Q: What surface does this nanobody cover on its target, a DNA-binding helix-turn-helix protein from Mobiluncus curtisii?
Target: MDMEIVETPVDTPEKFGQLIRMRRVIFDYTQENLAEKAGVSRMAIKRLEAGNPNVRLDTALKAAQAVGVPLPTILEGNPK
Starting nanobody: EVQLVESGGGLVQAGGSLRLSCVASGISSSIKNGAWYRQPPGNERDWVATIYGSKLKYADSVKGRFTVSRDNAKNTLYLQMNSLEPEDTATYYCWDSNRLIWGQGTLVTVSS

Computed backbone of the complex, before any changes:
Amino acid sequence: MDMEIVETPVDTPEKFGQLIRMRRVIFDYTQENLAEKAGVSRMAIKRLEAGNPNVRLDTALKAAQAVGVPLPTILEGNPK
Amino acid sequence: EVQLVESGGGLVQAGGSLRLSCVASGISSSIKNGAWYRQPPGNERDWVATIYGSKLKYADSVKGRFTVSRDNAKNTLYLQMNSLEPEDTATYYCWDSNRLIWGQGTLVTVSS
Repeated sequence: MDMEIVETPVDTPEKFGQLIRMRRVIFDYTQENLAEKAGVSRMAIKRLEAGNPNVRLDTALKAAQAVGVPLPTILEGNPK
Repeated sequence: EVQLVESGGGLVQAGGSLRLSCVASGISSSIKNGAWYRQPPGNERDWVATIYGSKLKYADSVKGRFTVSRDNAKNTLYLQMNSLEPEDTATYYCWDSNRLIWGQGTLVTVSS
């Protein structure tokens, strides 16, 4: 299934979370299904989709991979 | 800049129907794919329905009662809400999946 191009930079946790949630819904995944596919907890998925800026980079990468979102070569995130 | 404008909200009695509209403002603006969310008073914003290409997806709480659609000629997304219940009372927001932007919201109040 071809996904359409997002017409704005995905440069905030809120936009990233919205993109992940949209892909999950389109693929008919529950948050629990996505968490299992990504190898993270369901709560981590919930926080990610809500745009929580403190979500671990590892979680964000795993979730994006699980729903086929290509990531840029440079990923802007919160410094730890 | 593109903004989404929802309309069609209001007060309706339980069992009634409303149709919400969402139009993108701005020159050459269009809405292709999007979703409807709602925020009940004092609660978080919840997903309601999504239209993406030919795919239509609904939250379990609205399935069979709500229908999301798109009119490409009018660049408008619709949410047809039937058999409304007091629990459907919320501010309804349109969301554009290509631009990742929200509308301003339209209030729906369902009285018993």

A: It covers the target's N-terminal stretch, including acidic Glu4 and Glu7, a helix bearing Gln18, Met22 and Val25, and Asp28 just beyond. Nanobody numbering is sequential. All structures and binding outcomes here are computed, not measured.

Q: Up, down or flat: binding after K57R+S97Y?

A: Up, by prediction, so this becomes the working design. In CDR3, Ser97 touches only the target's Met22, whereas tyrosine also reaches Val6 and Leu19 and hydrogen-bonds to Arg23. In CDR2, arginine trades Lys57's salt bridge with Asp28 for hydrogen bonds to the target's Val25 and Ile26 backbone. Either mutation could be responsible.

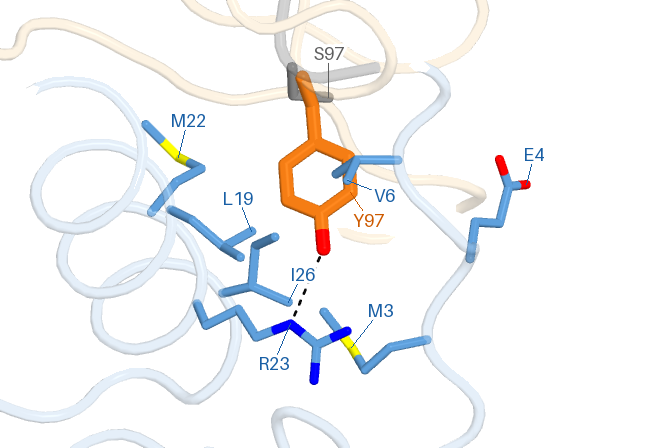
S97Y, old side chain gray and new orange, with target Val6, Leu19, Met22 and Arg23 in blue. In every panel, a dashed line is a polar contact in that particular model; the discussion ignores those that don't recur across predictions.

Q: Does N33Q+T50N+Y52F+N98Y reduce affinity?

A: Yes, predicted affinity drops sharply, and no reliable pose emerges. The binder's Asn33, Tyr52 and Asn98 all hydrogen-bond to the target's Glu4, so replacing them together may undo that network.

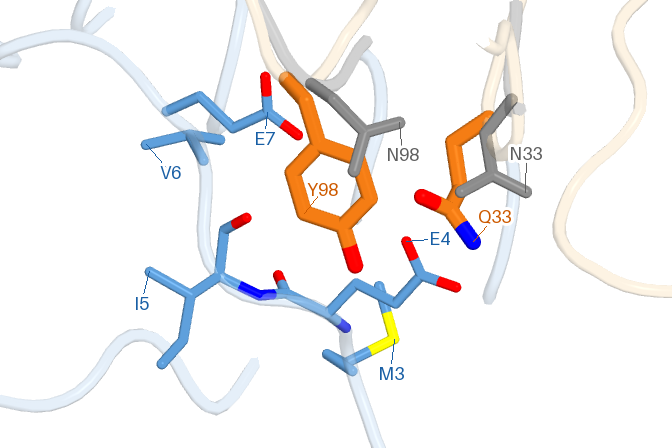
N98Y and N33Q, overlaid on the earlier pose, near target Glu4 and Glu7.

Q: How does N33G+Y52F+R57Y+Y97R affect recognition?

A: Modelled recognition suffers badly, leaving the placement uncertain. Glycine and phenylalanine lack the groups that bond to the target's Glu4, and Arg97 would bring positive charge near its Arg23. Blame cannot be apportioned.

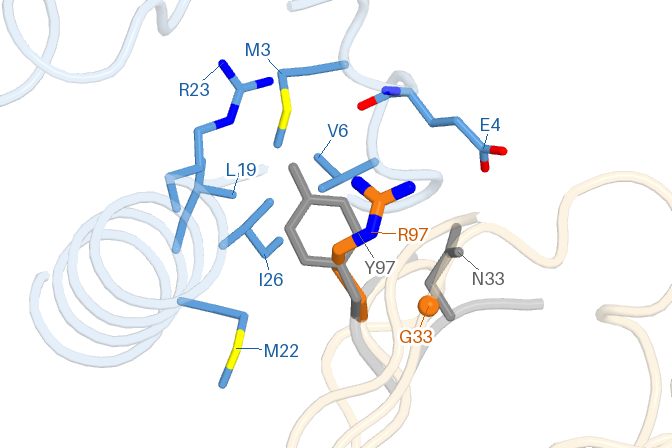
Y97R and N33G, overlaid on the earlier pose, near target Glu4, Met22 and Arg23.

Q: Is N33T harmful or helpful to the complex?

A: Harmful, as computed. This CDR1 threonine still hydrogen-bonds to the target's Glu4, but the binder's Tyr52 loses Met3 and the Glu4 backbone. New contacts elsewhere apparently don't compensate.

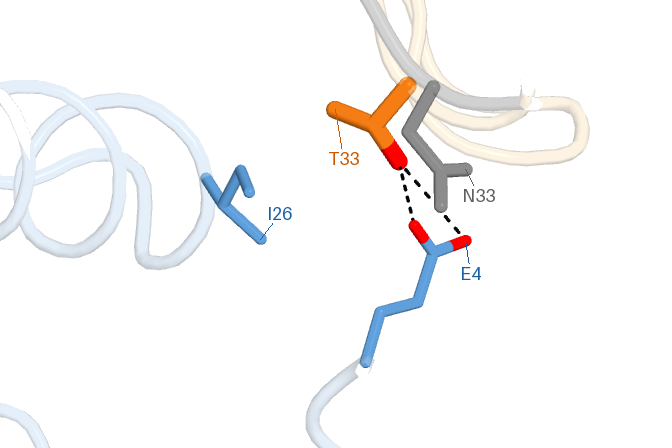
N33T with target Glu4 and Ile26.

Q: Is Y97L+R99K predicted to bind more strongly?

A: No, far more weakly, without a trustworthy pose. Leucine cannot make Tyr97's hydrogen bond to the target's Arg23, and lysine may not reproduce Arg99's salt bridge with Glu7.

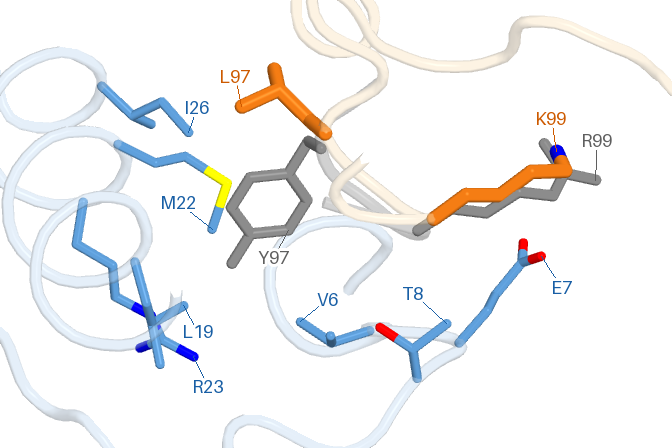
Y97L and R99K with target Glu7, Met22 and Arg23.

Q: Can I31L+R57K+Y97A+N98T out-bind the working design?

A: No, it is predicted to fall short. Ala97 only grazes the target's Val6 and Met22, Thr98 loses the Glu4 bond, and Lys57 swaps backbone bonds for the Asp28 salt bridge. Binder position 31 makes no lasting contact. Thinner packing around Met22 plausibly contributes.

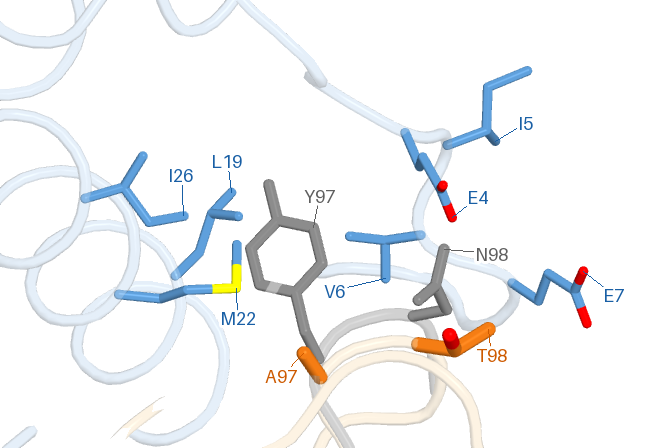
N98T and Y97A with target Glu4, Val6, Glu7 and Met22.

Q: Which way does binding go after R99L?

A: Far down in the prediction, with no dependable pose. Leucine cannot replace Arg99's salt bridge to the target's Glu7, suggesting that a positive charge matters nearby.

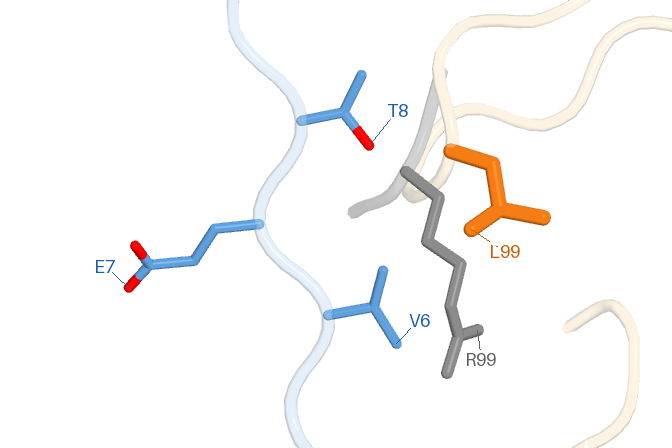
R99L with target Val6, Glu7 and Thr8.

Q: Does L100I reduce affinity?

A: No, computed affinity rises, and the mutation is kept. Leu100 in CDR3 rests against the target's Thr8 and Lys15, and isoleucine adds Val6 and Gln18. Branching closer to the backbone seems to fit better between the N-terminal stretch and the helix.

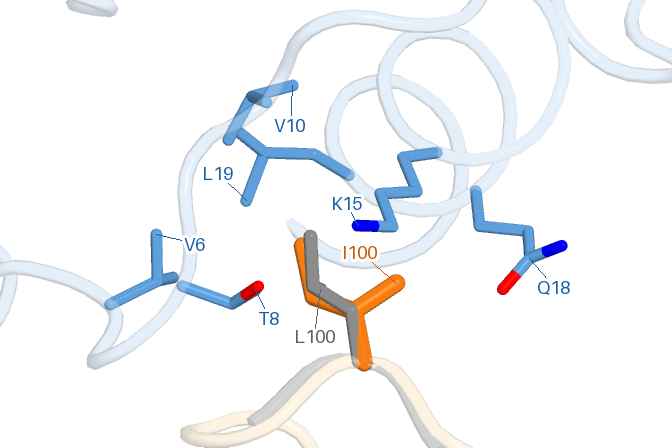
L100I with target Val6, Thr8, Lys15 and Gln18.

Q: Could you explain how A35Y+Y52L+K55R+R57Q affects recognition?

A: Predicted recognition deteriorates greatly, and the pose is unresolved. Tyrosine may be too bulky where the binder's Ala35 meets the target's Met22, while the three CDR2 mutations replace residues touching Met1, Met3 and Ile26.

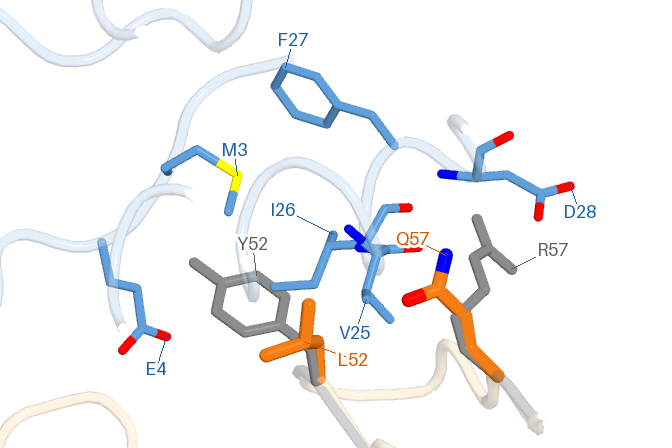
R57Q and Y52L, overlaid on the earlier pose, near target Met3, Ile26 and Asp28.

Q: Does N98R+R99L harm or help?

A: Neither; it is modelled as roughly neutral and is not kept. Arg98 gives up asparagine's bond to the target's Glu4 but keeps the backbone bond with Glu7 and adds a salt bridge there. Leu99 lies against Glu7, which Arg99 now only brushes.

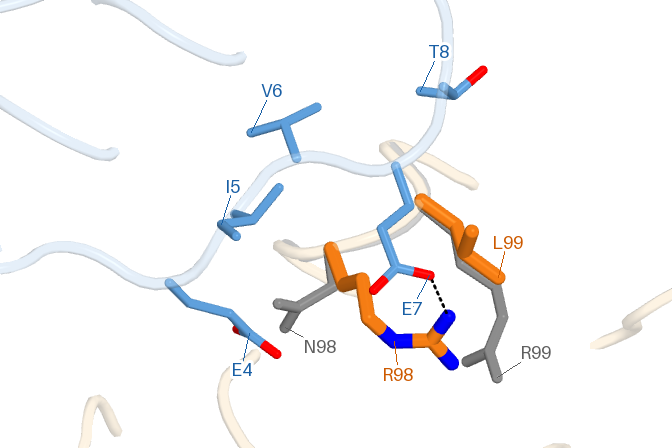
N98R and R99L with target Glu4 and Glu7.

Q: Is R99L alone, now alongside Ile100, predicted to bind more strongly?

A: No, much more weakly, with no convincing pose. Arg99's faint contacts don't explain that. Since adding N98R avoids the drop, the loop probably needs an arginine near the target's Glu7, from either position.

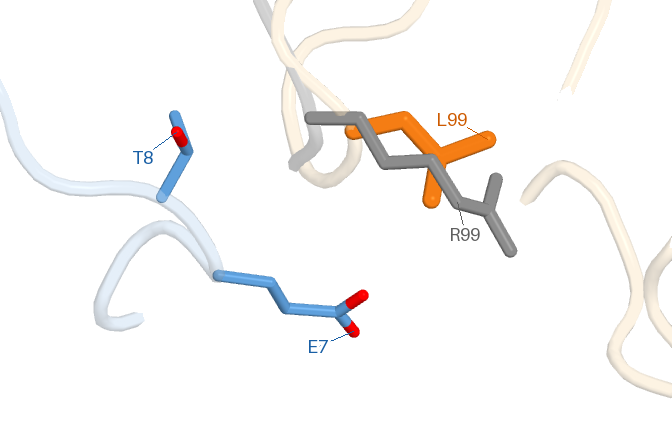
R99L, overlaid on the earlier pose, near target Glu7 and Thr8.

Q: Can N33L+T50N+Y97W+I100T beat the working design?

A: No, it falls far short in the prediction, and its position is unclear. Leucine cannot hydrogen-bond to the target's Glu4, tryptophan may crowd the space by Met22, and Thr100 offers less nonpolar surface than isoleucine.

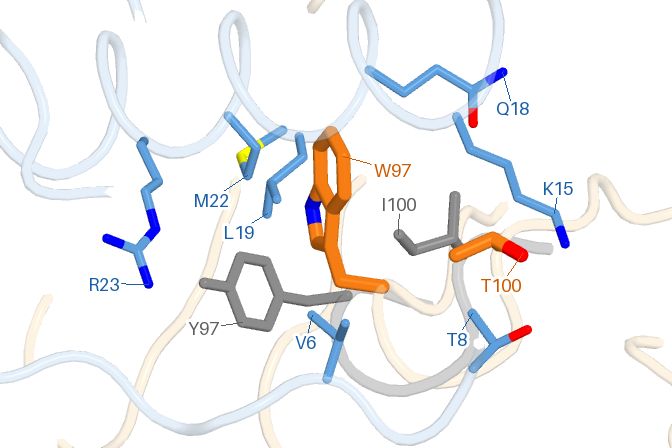
Y97W and I100T, overlaid on the earlier pose, near target Val6, Lys15 and Met22.

Q: Up, down or flat after N33T+L56K+N98R+R99L?

A: Up, as modelled, and all four carry forward. Thr33 bonds to the target's Glu4 through both side chain and backbone, where asparagine uses only its side chain. Arg98 salt-bridges Glu7, with Leu99 packed alongside, and the binder's Tyr52 shifts from Met3 to Met1 and the Ile26 backbone. Position 56 has no steady contact before or after. N33T alone scores a loss and N98R+R99L a tie, so the gain seems to depend on the combination or on an indirect effect of L56K.

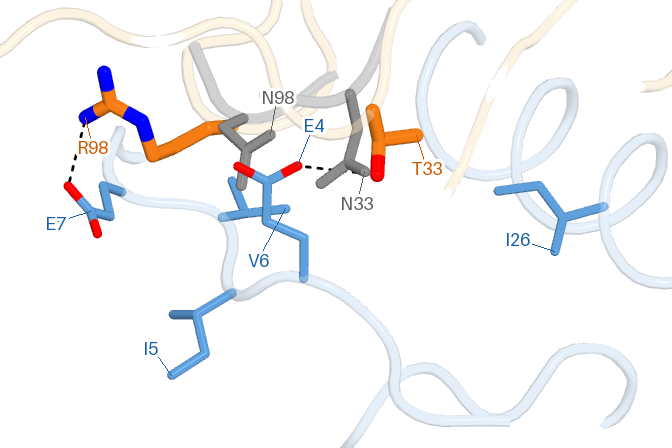
N98R and N33T with target Glu4 and Glu7.

Q: Does S29A+R57K lower affinity?

A: No, predicted affinity holds steady, and the working design stays. Lys57 loses arginine's bonds to the target's backbone but keeps the Asp28 salt bridge, which apparently suffices here. Binder position 29 has no lasting contact either way.

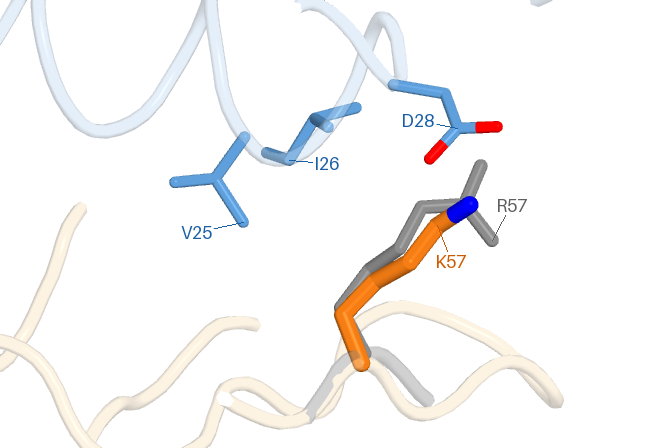
R57K with target Val25, Ile26 and Asp28.

Q: What does T33A+Y52V do to recognition?

A: Computed recognition suffers severely, with no settled pose. Alanine lacks the hydroxyl that bonds to the target's Glu4, and valine lacks tyrosine's reach toward Met1 and Ile26. Either loss could matter.

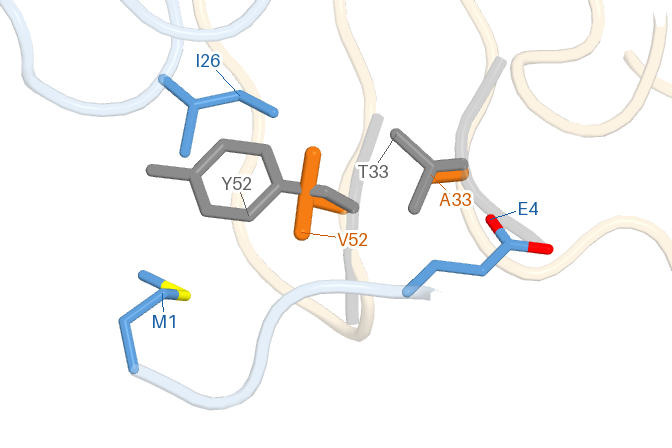
Y52V and T33A, overlaid on the earlier pose, near target Met1, Glu4 and Ile26.

Q: Is T33I+A35K+Y52H+L99F harmful or helpful?

A: Very harmful by prediction, and the binder cannot be reliably placed. Possible causes include losing Thr33's hydroxyl, pushing a lysine against the target's nonpolar Met22, and changing the contacts of binder positions 52 and 99.

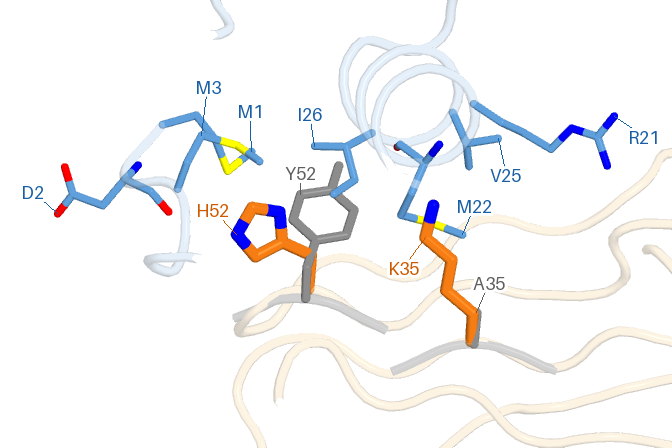
Y52H and A35K, overlaid on the earlier pose, near target Met1, Met22 and Ile26.

Q: Is L99I expected to bind more strongly?

A: No, far more weakly. Leu99 packs against the target's Glu7, whereas isoleucine just skims Thr8. Other contacts rearrange, with the binder's Tyr97 losing Met22 and Arg57 losing its packing on Val25. The early branch may distort CDR3.

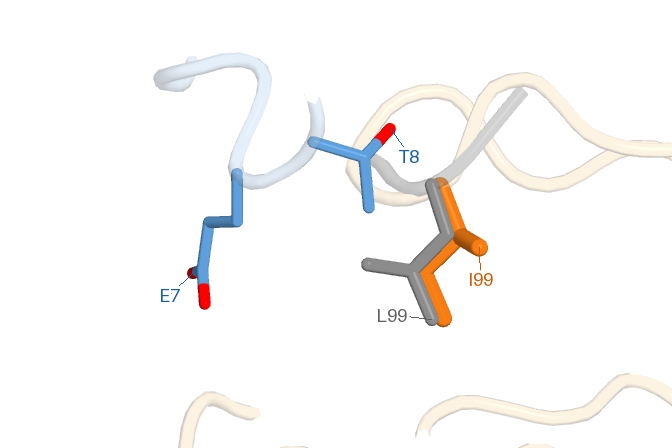
L99I with target Glu7 and Thr8.

Q: Which design is best overall?

A: The one carrying N33T+L56K+K57R+S97Y+N98R+R99L+L100I, predicted to bind far better than the start, with a confidently modelled interface.
Final nanobody: EVQLVESGGGLVQAGGSLRLSCVASGISSSIKTGAWYRQPPGNERDWVATIYGSKKRYADSVKGRFTVSRDNAKNTLYLQMNSLEPEDTATYYCWDYRLIIWGQGTLVTVSS

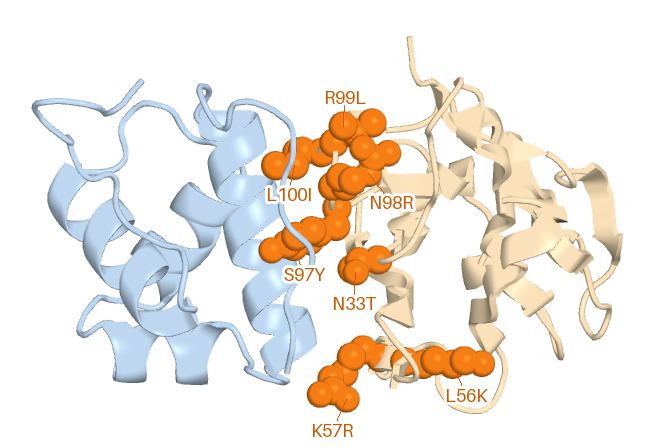
The final complex, target pale blue and binder pale orange, with side chains that differ from the start as orange spheres.

Q: What does this target want from a binder?

A: The predictions favor close packing around the target's Met22, supplied by the binder's Tyr97, Trp95, Tyr37, Thr50 and small Ala35, with Ile100 fitted between the target's Val6 and Gln18. The acidic residues favor polar partners: a hydrogen-bond donor at binder position 33 for Glu4, arginine at 98 or 99 for Glu7, and arginine or lysine at 57 for Asp28.

They disfavor leucine at 99 without Arg98, and isoleucine at 99 even with it. Replacing Tyr52 or Tyr97, or enlarging Ala35, also looks risky, though that evidence comes only from mutants with several changes.